# Side-chain changes in a minibinder against a MerR family regulator

The target was a MerR family transcriptional regulator from Lactobacillaceae, or possibly one domain of it. Its site combined a loop and helical surface near the N-terminus with a second patch farther along the chain.

Target sequence: MNIKEASERTGVSSAAIRYYEKEGLIPSIDRTENGNRDIDDRILRRIRFATQMRAAGMTIENLRRYIQLFDAQEDNTKEQIALLKTQLAEMEEKRDDLQSAIDHLKYKLDHFYDHMETTEEELREIERQHAAQVDNESNATDDEFKY

Starting design, a 94-residue minibinder: SMQESIEILKDITRKVIARLKAMPKSDVSNFLIFFSNAFIDDLDDAKTEEEFQDALKDFKESLELAKMFLDFSNDQELKDIVNFLLDLVNQYIQ

Predicted starting complex, target first:
Amino acid sequence: MNIKEASERTGVSSAAIRYYEKEGLIPSIDRTENGNRDIDDRILRRIRFATQMRAAGMTIENLRRYIQLFDAQEDNTKEQIALLKTQLAEMEEKRDDLQSAIDHLKYKLDHFYDHMETTEEELREIERQHAAQVDNESNATDDEFKY
Amino acid sequence: SMQESIEILKDITRKVIARLKAMPKSDVSNFLIFFSNAFIDDLDDAKTEEEFQDALKDFKESLELAKMFLDFSNDQELKDIVNFLLDLVNQYIQ
């Protein structure tokens, strides 16, 4: 398929596919006699993988190194695993930091709402006590002036 | 006209490239420089309104990808540049 078709199938722009080839994140793409890129399903999978790893925060340098290990076959499985484990640990740390920030915001919202709710309840109780006191001393018609 | 729009977009995009090159190098800034140059090349080759719109849409997709790569970044200036370019191209997309 041509680069436009590959872009449509992956949701990755044609410029980004060219960038991935330039940076060694996908194999060099074969050309037709007309000079057009000829992309196969193997290259589509590499485009998707590179995009997913970049979205996960993997640097271009580390992604390139992983691709080199992957293409060099089974002799480096332990190195591939180590690199992915390092990336996973970095993502888990970012998740934990984000979770701490979320928990802090939840705490602030709970205290903000508690303060607002308590103030309203206090004001309503004062008005209920005032209305009850007026009813005991005069007719209940004053209940309509609570607002 | 289309040609006037192309000249405006190229001029703005060149200024953005110069700004990006003045920043500390990063994966995303290098990515944006490449996409911005690719956009200028596509604009130079555009001869029809359809080709112009295709260039805009491809650049928009590149910018959205860059935005996604910045989601957990602290680089507010790169985020501002990406959002500026997105707003710019959206003015011309039909």
């Amino acid at each position: 398929m041509n680069i436009k078709e590959a872009s449509e199938r992956t949701g990755v722009s044609s410029a980004a596919i060219r960038y991935y080839e330039k940076e060694g994140l996908i194999p060099s793409i074969d050309r037709t006699e007309n000079g057009n890129r000829d992309i196969d399903d193997r290259i589509l999978r590499r485009i998707r993988f590179a995009t997913q790893m970049r979205a996960a925060g993997m640097t271009i340098e580390n992604l390139r190194r992983y691709i080199q290990l992957f293409d060099a076959q089974e002799d480096n499985t332990k190195e591939q695993i180590a690199l992915l484990k390092t990336q996973l640990a970095e993502m888990e740390e970012k998740r934990d930091d984000l979770q701490s920030a979320i928990d802090h915001l939840k705490y602030k919202l709970d205290h903000f709402y508690d303060h607002m709710e308590t103030t309203e309840e206090e004001l309503r109780e004062i008005e209920r006590q005032h209305a009850a006191q007026v009813d005991n001393e005069s007719n209940a018609t004053d209940d309509e002036f609570k607002y | 006209s289309m040609q006037e729009s192309i000249e405006i977009l190229k001029d703005i995009t060149r200024k953005v490239i110069a700004r990006l090159k003045a920043m500390p190098k990063s994966d995303v800034s290098n990515f944006l420089i490449f996409f911005s140059n690719a956009f200028i090349d596509d604009l130079d080759d555009a001869k029809t309104e359809e080709e112009f719109q295709d260039a805009l849409k491809d650049f928009k997709e590149s910018l959205e990808l860059a935005k996604m790569f910045l989601d957990f970044s602290n680089d507010q200036e790169l985020k501002d540049i990406v959002n500026f370019l997105l707003d710019l191209v959206n003015q011309y997309i039909q």

On the target, the first patch ran from V12 through the small residues S13, S14, A15 and A16 to R18, Y19 and K22, while the second included R54, A55 and I60. The binder met both with its second and third helices. All structures and outcomes here were computed with a structural model, so they are plausible predictions that no measurement has checked.

1. E61K+L65V scored far below the starting design, which was the first running best. On binder helix 3, E61 had rested against target S13 and L65 against target V12. The candidate reversed one charge and shortened a hydrophobic side chain, and it could not be placed reliably on the target. Either change could have been responsible.

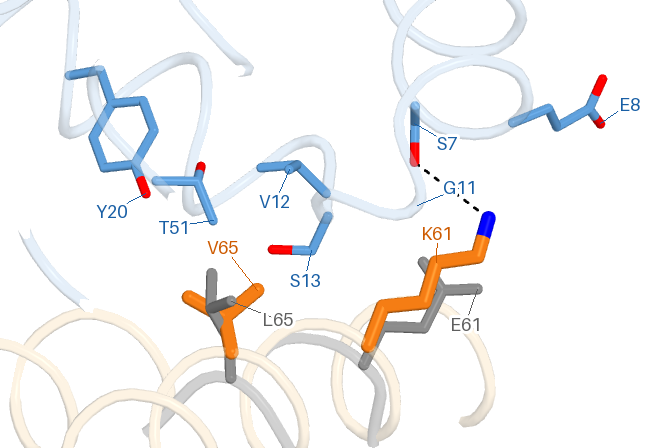
E61K+L65V near target V12 and S13, with old side chains in gray, new ones in orange and target residues in blue. These views use one predicted model apiece and draw its polar contacts as dashes; the description keeps to bonds found in a majority of the models.

2. With D27Y+N30I, predicted affinity was much lower. Binder D27 had formed a salt bridge with target R54, lain against I60 and hydrogen-bonded to its backbone, whereas binder N30 had only grazed target Y19. No dependable complex emerged. Losing the carboxylate seemed the likelier cause, although the two changes were not separated.

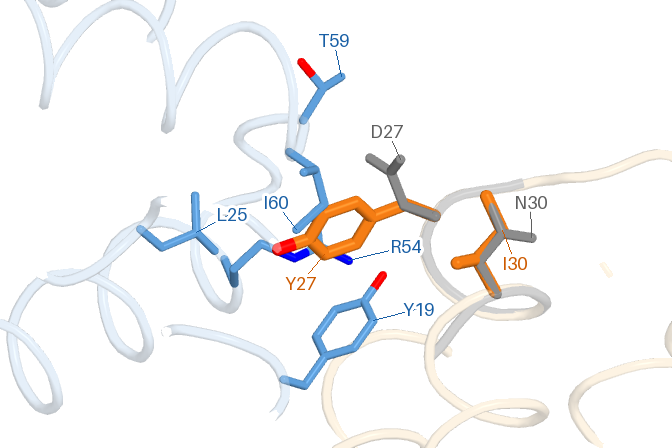
D27Y+N30I laid onto the earlier design's pose, with target Y19, R54 and I60.

3. S62A+L65F was predicted to bind far worse. Alanine removed the hydroxyl through which binder S62 had hydrogen-bonded to target S13, and phenylalanine put a rigid ring where leucine had met target V12. The binder's position became uncertain, perhaps through the lost bond, crowding or both.

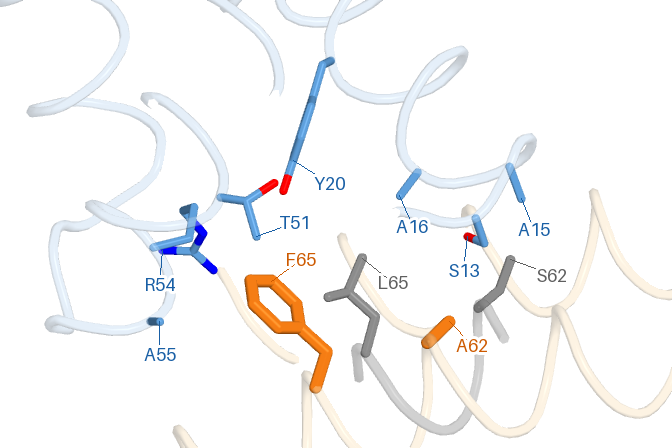
S62A+L65F among target S13, A16, Y20 and T51.

4. Computed binding went down sharply with D58E+M68Y. Binder D58 had nestled against target S13 and S14 and hydrogen-bonded to the backbone of S14 and A15, while binder M68 had leaned on target A55. Both replacements were larger and may have fitted poorly against such small residues, but there was no trustworthy structure to show it.

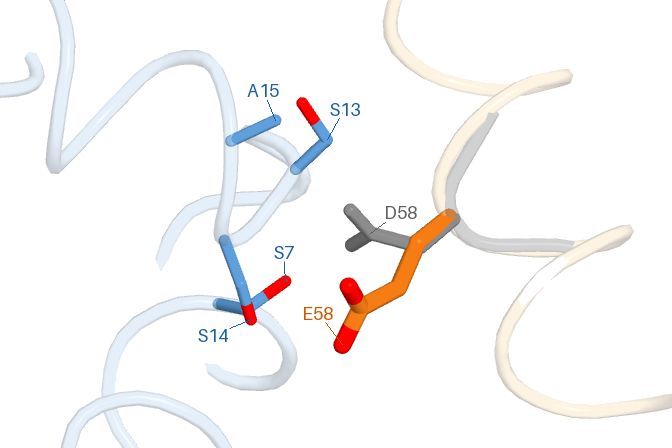
The D58E change laid onto the earlier design's pose, beside target S13, S14 and A15.

5. D71R scored far above the starting design and became the running best. Binder D71, on helix 3, had made no lasting contact, whereas arginine reached the backbone of target A55 and formed a hydrogen bond. That bond was the visible difference, but it need not have been the cause. Aspartate is a poor helix former, and simply removing it may have helped.

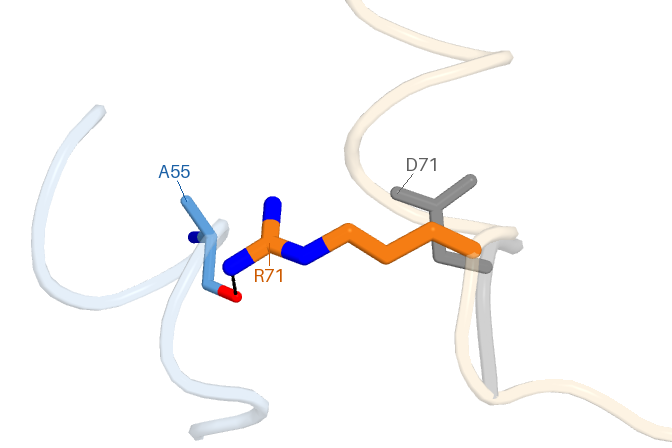
D71R beside target A55.

6. For F34V, predicted affinity was far lower than for the running best, which now carried R71. Binder F34 had spread across target R18, Y19 and K22, where an aromatic ring and the carbon stretches of two long side chains offered a broad surface. Valine was probably too short to cover it, and the candidate found no convincing placement.

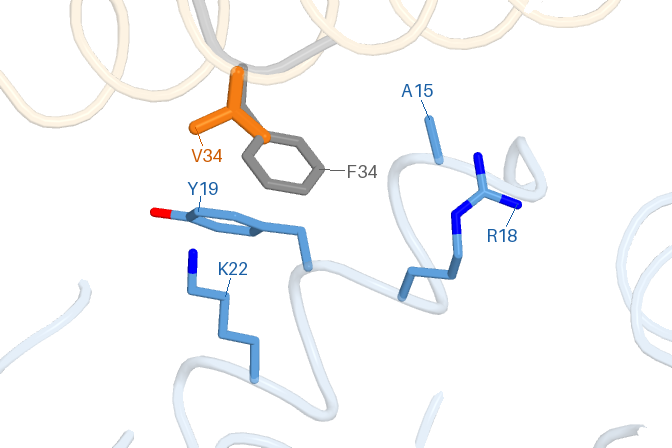
F34V facing target R18, Y19 and K22.

7. D58E alone was predicted to bind worse than the running best. Glutamate kept the contacts with target S13 and S14 and the backbone hydrogen bonds to S14 and A15, and even added a hydrogen bond to S14. The contacts therefore did not explain the loss. One possibility was that the longer, more flexible side chain cost more to hold in place.

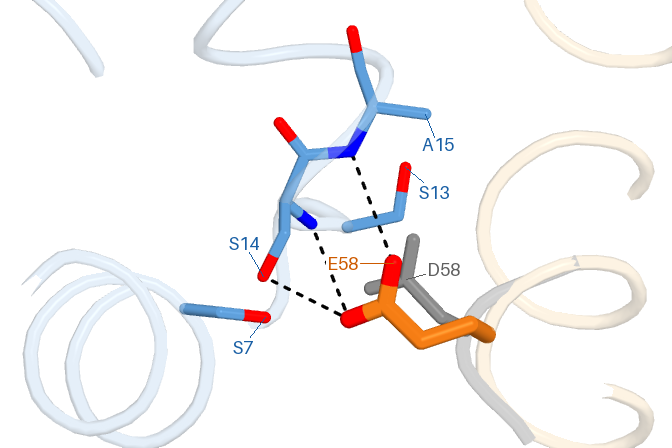
D58E with target S13, S14 and A15.

8. F31V+R71E scored about level with the running best and was not carried forward. Binder F31 had touched target A16 and Y19, and valine retained the Y19 contact. Glutamate at binder position 71 lost the bond to target A55 and found no stable partner. Unless the changes offset each other, neither the ring at 31 nor the positive charge at 71 was essential.

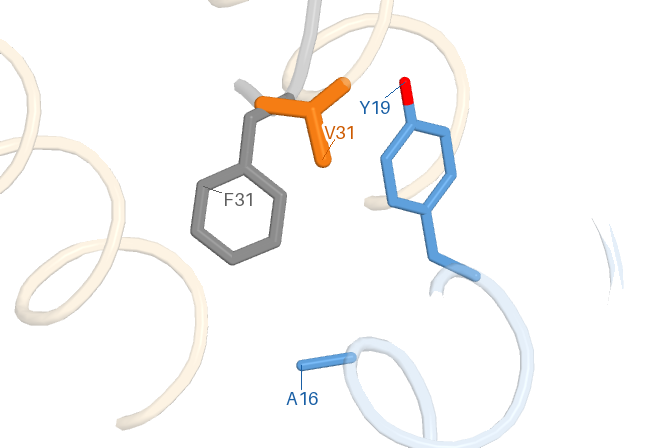
The F31V change beside target A16 and Y19.

9. F31W+F34L sent computed binding far down. The two binder phenylalanines had shared target Y19, with F31 also reaching A16 and F34 reaching R18 and K22. The candidate had no well-defined binding mode. Loss of the ring at 34 would fit the F34V result, although the bulk of tryptophan at 31 may also have mattered.

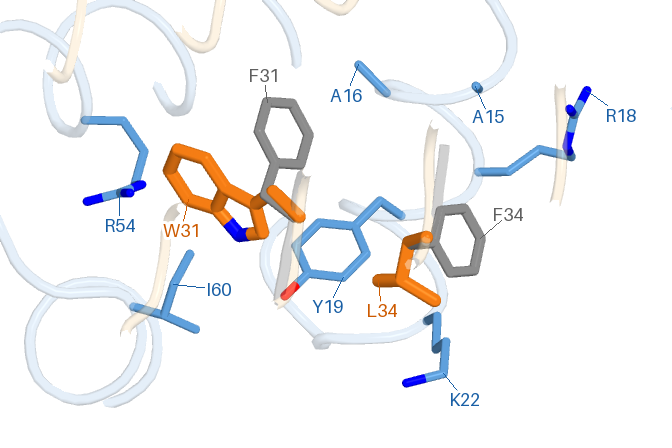
F31W+F34L laid onto the earlier design's pose, with target A16, R18, Y19 and K22.

10. D58F scored far below the running best. The binder's aspartate had hydrogen-bonded to target S14 and A15 at the start of a helix, where exposed backbone NH groups typically welcome a carboxylate. Phenylalanine could not accept those bonds and added considerable bulk, which probably explained why the binder no longer settled into a clear position.

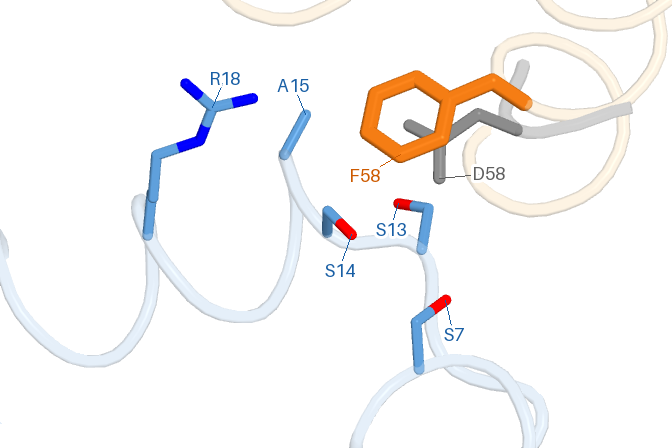
D58F near target S13, S14, A15 and R18.

11. R71V left predicted affinity essentially unchanged, and the running best kept R71. Valine gave up the hydrogen bond to the backbone of target A55 and made no persistent contact of its own. Together with candidate 8, this suggested that the gain from D71R came mostly from removing aspartate, for a reason the contacts did not reveal.

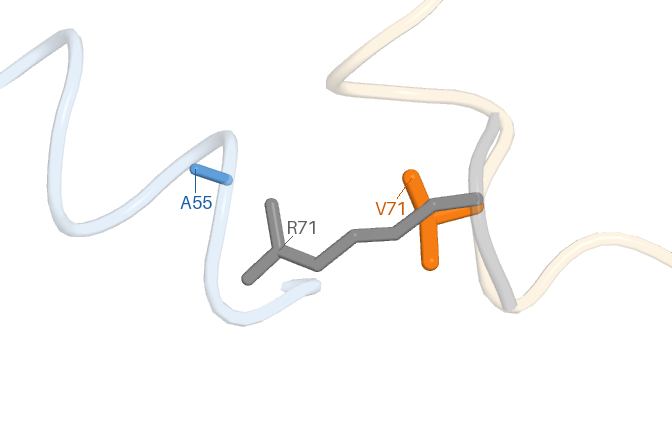
R71V next to target A55.

12. With L65F alone, the binder was predicted to bind much worse. Its leucine had sat against target V12, and with phenylalanine the complex could not be modelled with certainty. Both side chains are hydrophobic, so size or shape was the likely problem. This change might by itself have accounted for the outcome of candidate 3.

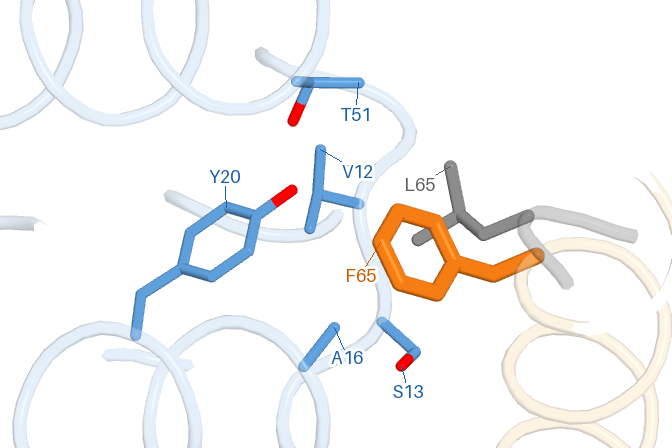
L65F among target V12, S13, A16, Y20 and T51.

13. Computed binding dropped steeply with S62N. Binder S62 had hydrogen-bonded to target S13, a pairing of short side chains that implies a close approach. Asparagine can also form hydrogen bonds, but its larger amide may not have fitted the gap, and no reliable arrangement was found.

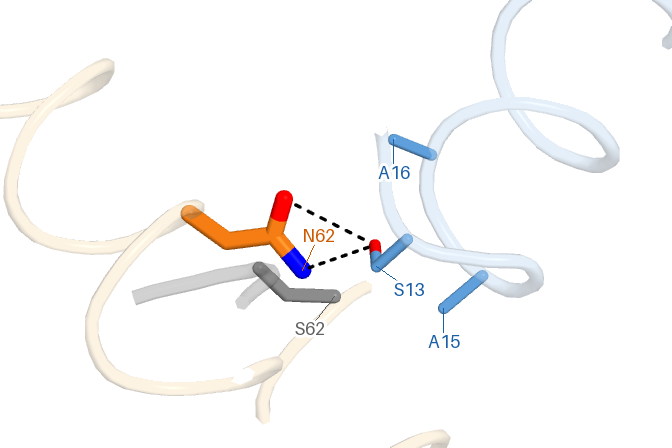
S62N opposite target S13, A15 and A16.

14. D27I+F31I gave a far lower predicted affinity. Isoleucine at binder position 27 could reproduce neither the salt bridge to target R54 nor the hydrogen bond to the I60 backbone, and the binder's placement was unresolved. Since the similar valine had been tolerated at 31 in candidate 8, suspicion fell mainly on D27I.

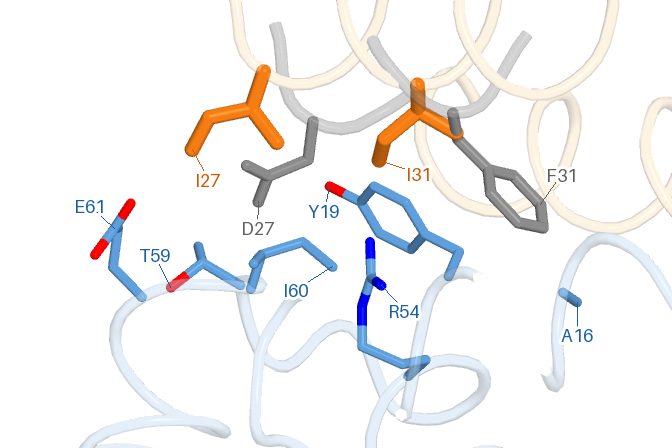
D27I+F31I with target A16, Y19, R54 and I60.

15. The pair F35Y+R71V scored far below the running best. Binder F35 had only brushed target A15, and R71 had bonded to the backbone of target A55. Because R71V alone had been neutral, tyrosine was the probable cause. Its hydroxyl may have lacked room or a partner, though the modelled complex was too uncertain to tell.

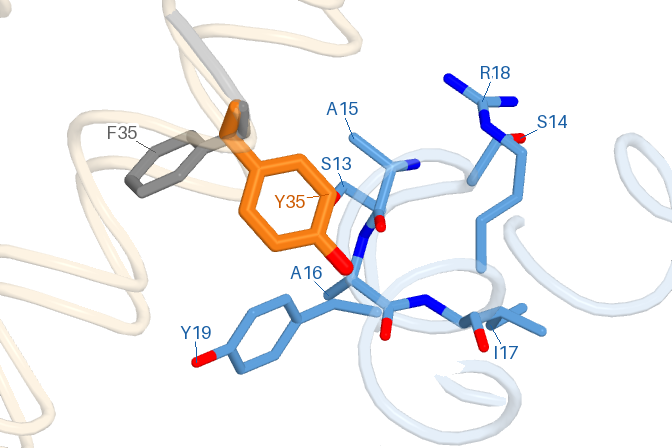
The F35Y change laid onto the earlier design's pose, near target A15, A16 and Y19.

16. D27L+L65K was predicted to bind far worse. It removed the binder's charge facing target R54 and introduced one where leucine had met the hydrophobic target V12. Either mismatch could plausibly have left the candidate without a settled position on the target.

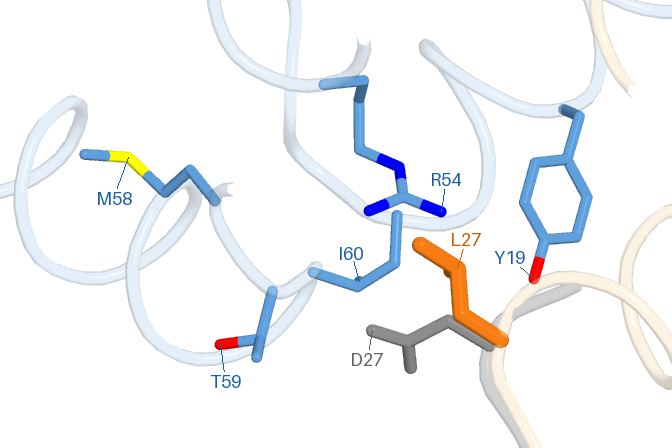
The D27L change laid onto the earlier design's pose, beside target R54, T59 and I60.

17. With F35V+E61M, computed binding went up, and the candidate became the running best. Binder V35 sat against target A15, which phenylalanine had only skimmed. Binder M61 gave up glutamate's hydrogen bond to target S7 but extended its contact from S13 along the loop to G11 and V12. Elsewhere, binder F72 came to rest on target K94. A closer fit may have outweighed the lost bond, but neither change could be credited alone.

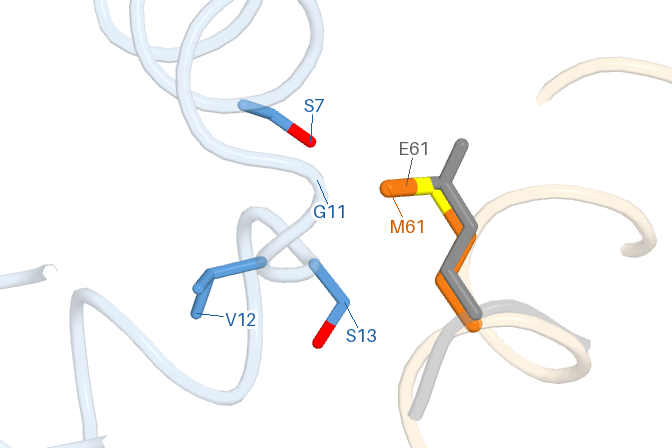
The E61M change with target S7, G11, V12 and S13.

18. F72D scored about the same as the running best and was not kept. In a binder loop, F72 had lain against target K94, which aspartate scarcely reached despite its complementary charge. The hydrogen bond from binder R71 to target A55 also disappeared, suggesting that neither contact contributed much.

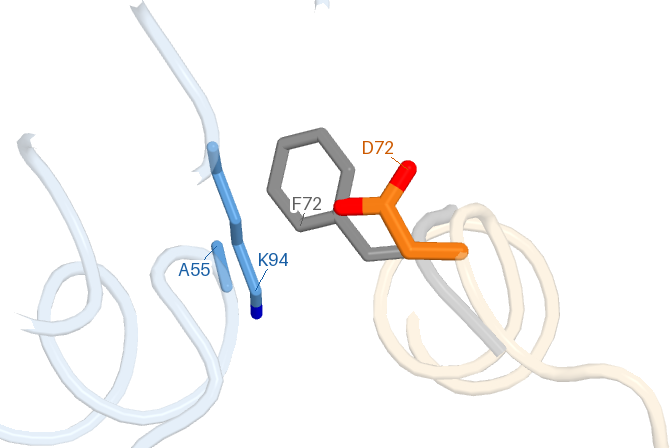
F72D near target A55 and K94.

The overall best was candidate 17, which carried F35V+E61M+D71R. It scored far above the starting design, and its interface was predicted with confidence.

Final sequence: SMQESIEILKDITRKVIARLKAMPKSDVSNFLIFVSNAFIDDLDDAKTEEEFQDALKDFKMSLELAKMFLRFSNDQELKDIVNFLLDLVNQYIQ

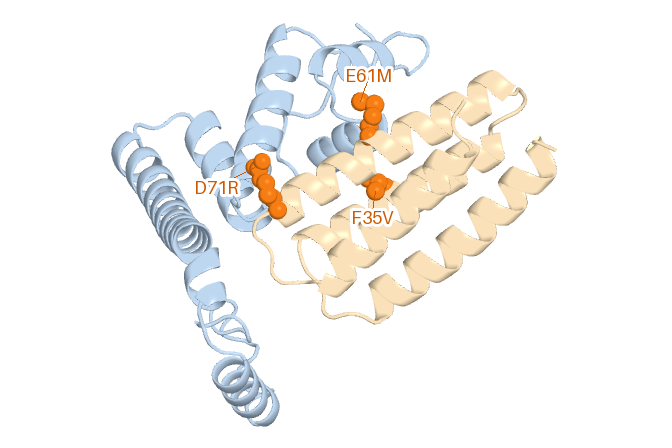
The whole final complex, with the target in pale blue, the binder in pale orange and the side chains that differ from the start as orange spheres.

The predictions favored a binder with short polar side chains at three positions: D58 against the backbone of target S14 and A15, S62 against target S13, and D27 against target R54 and I60, although D27 was only ever changed alongside another residue. Around these, they favored the aromatic F34 across target R18, Y19 and K22, the aliphatic L65 on target V12, and the combination of V35 on target A15 with M61 along the target's G11 to S13 loop. The best design also kept a salt bridge from binder D54 to target K4, and binder M68 and F69 against target A55, but none of these was tested alone.

Binder positions 31, 71 and 72 were more forgiving: 31 accepted valine in a paired change, 72 accepted aspartate, and 71 accepted every residue tried except aspartate. The predictions argued against enlarging 58 or 62, shrinking 34, or placing phenylalanine at 65, and probably also against tyrosine at 35 or a hydrophobic residue in place of D27.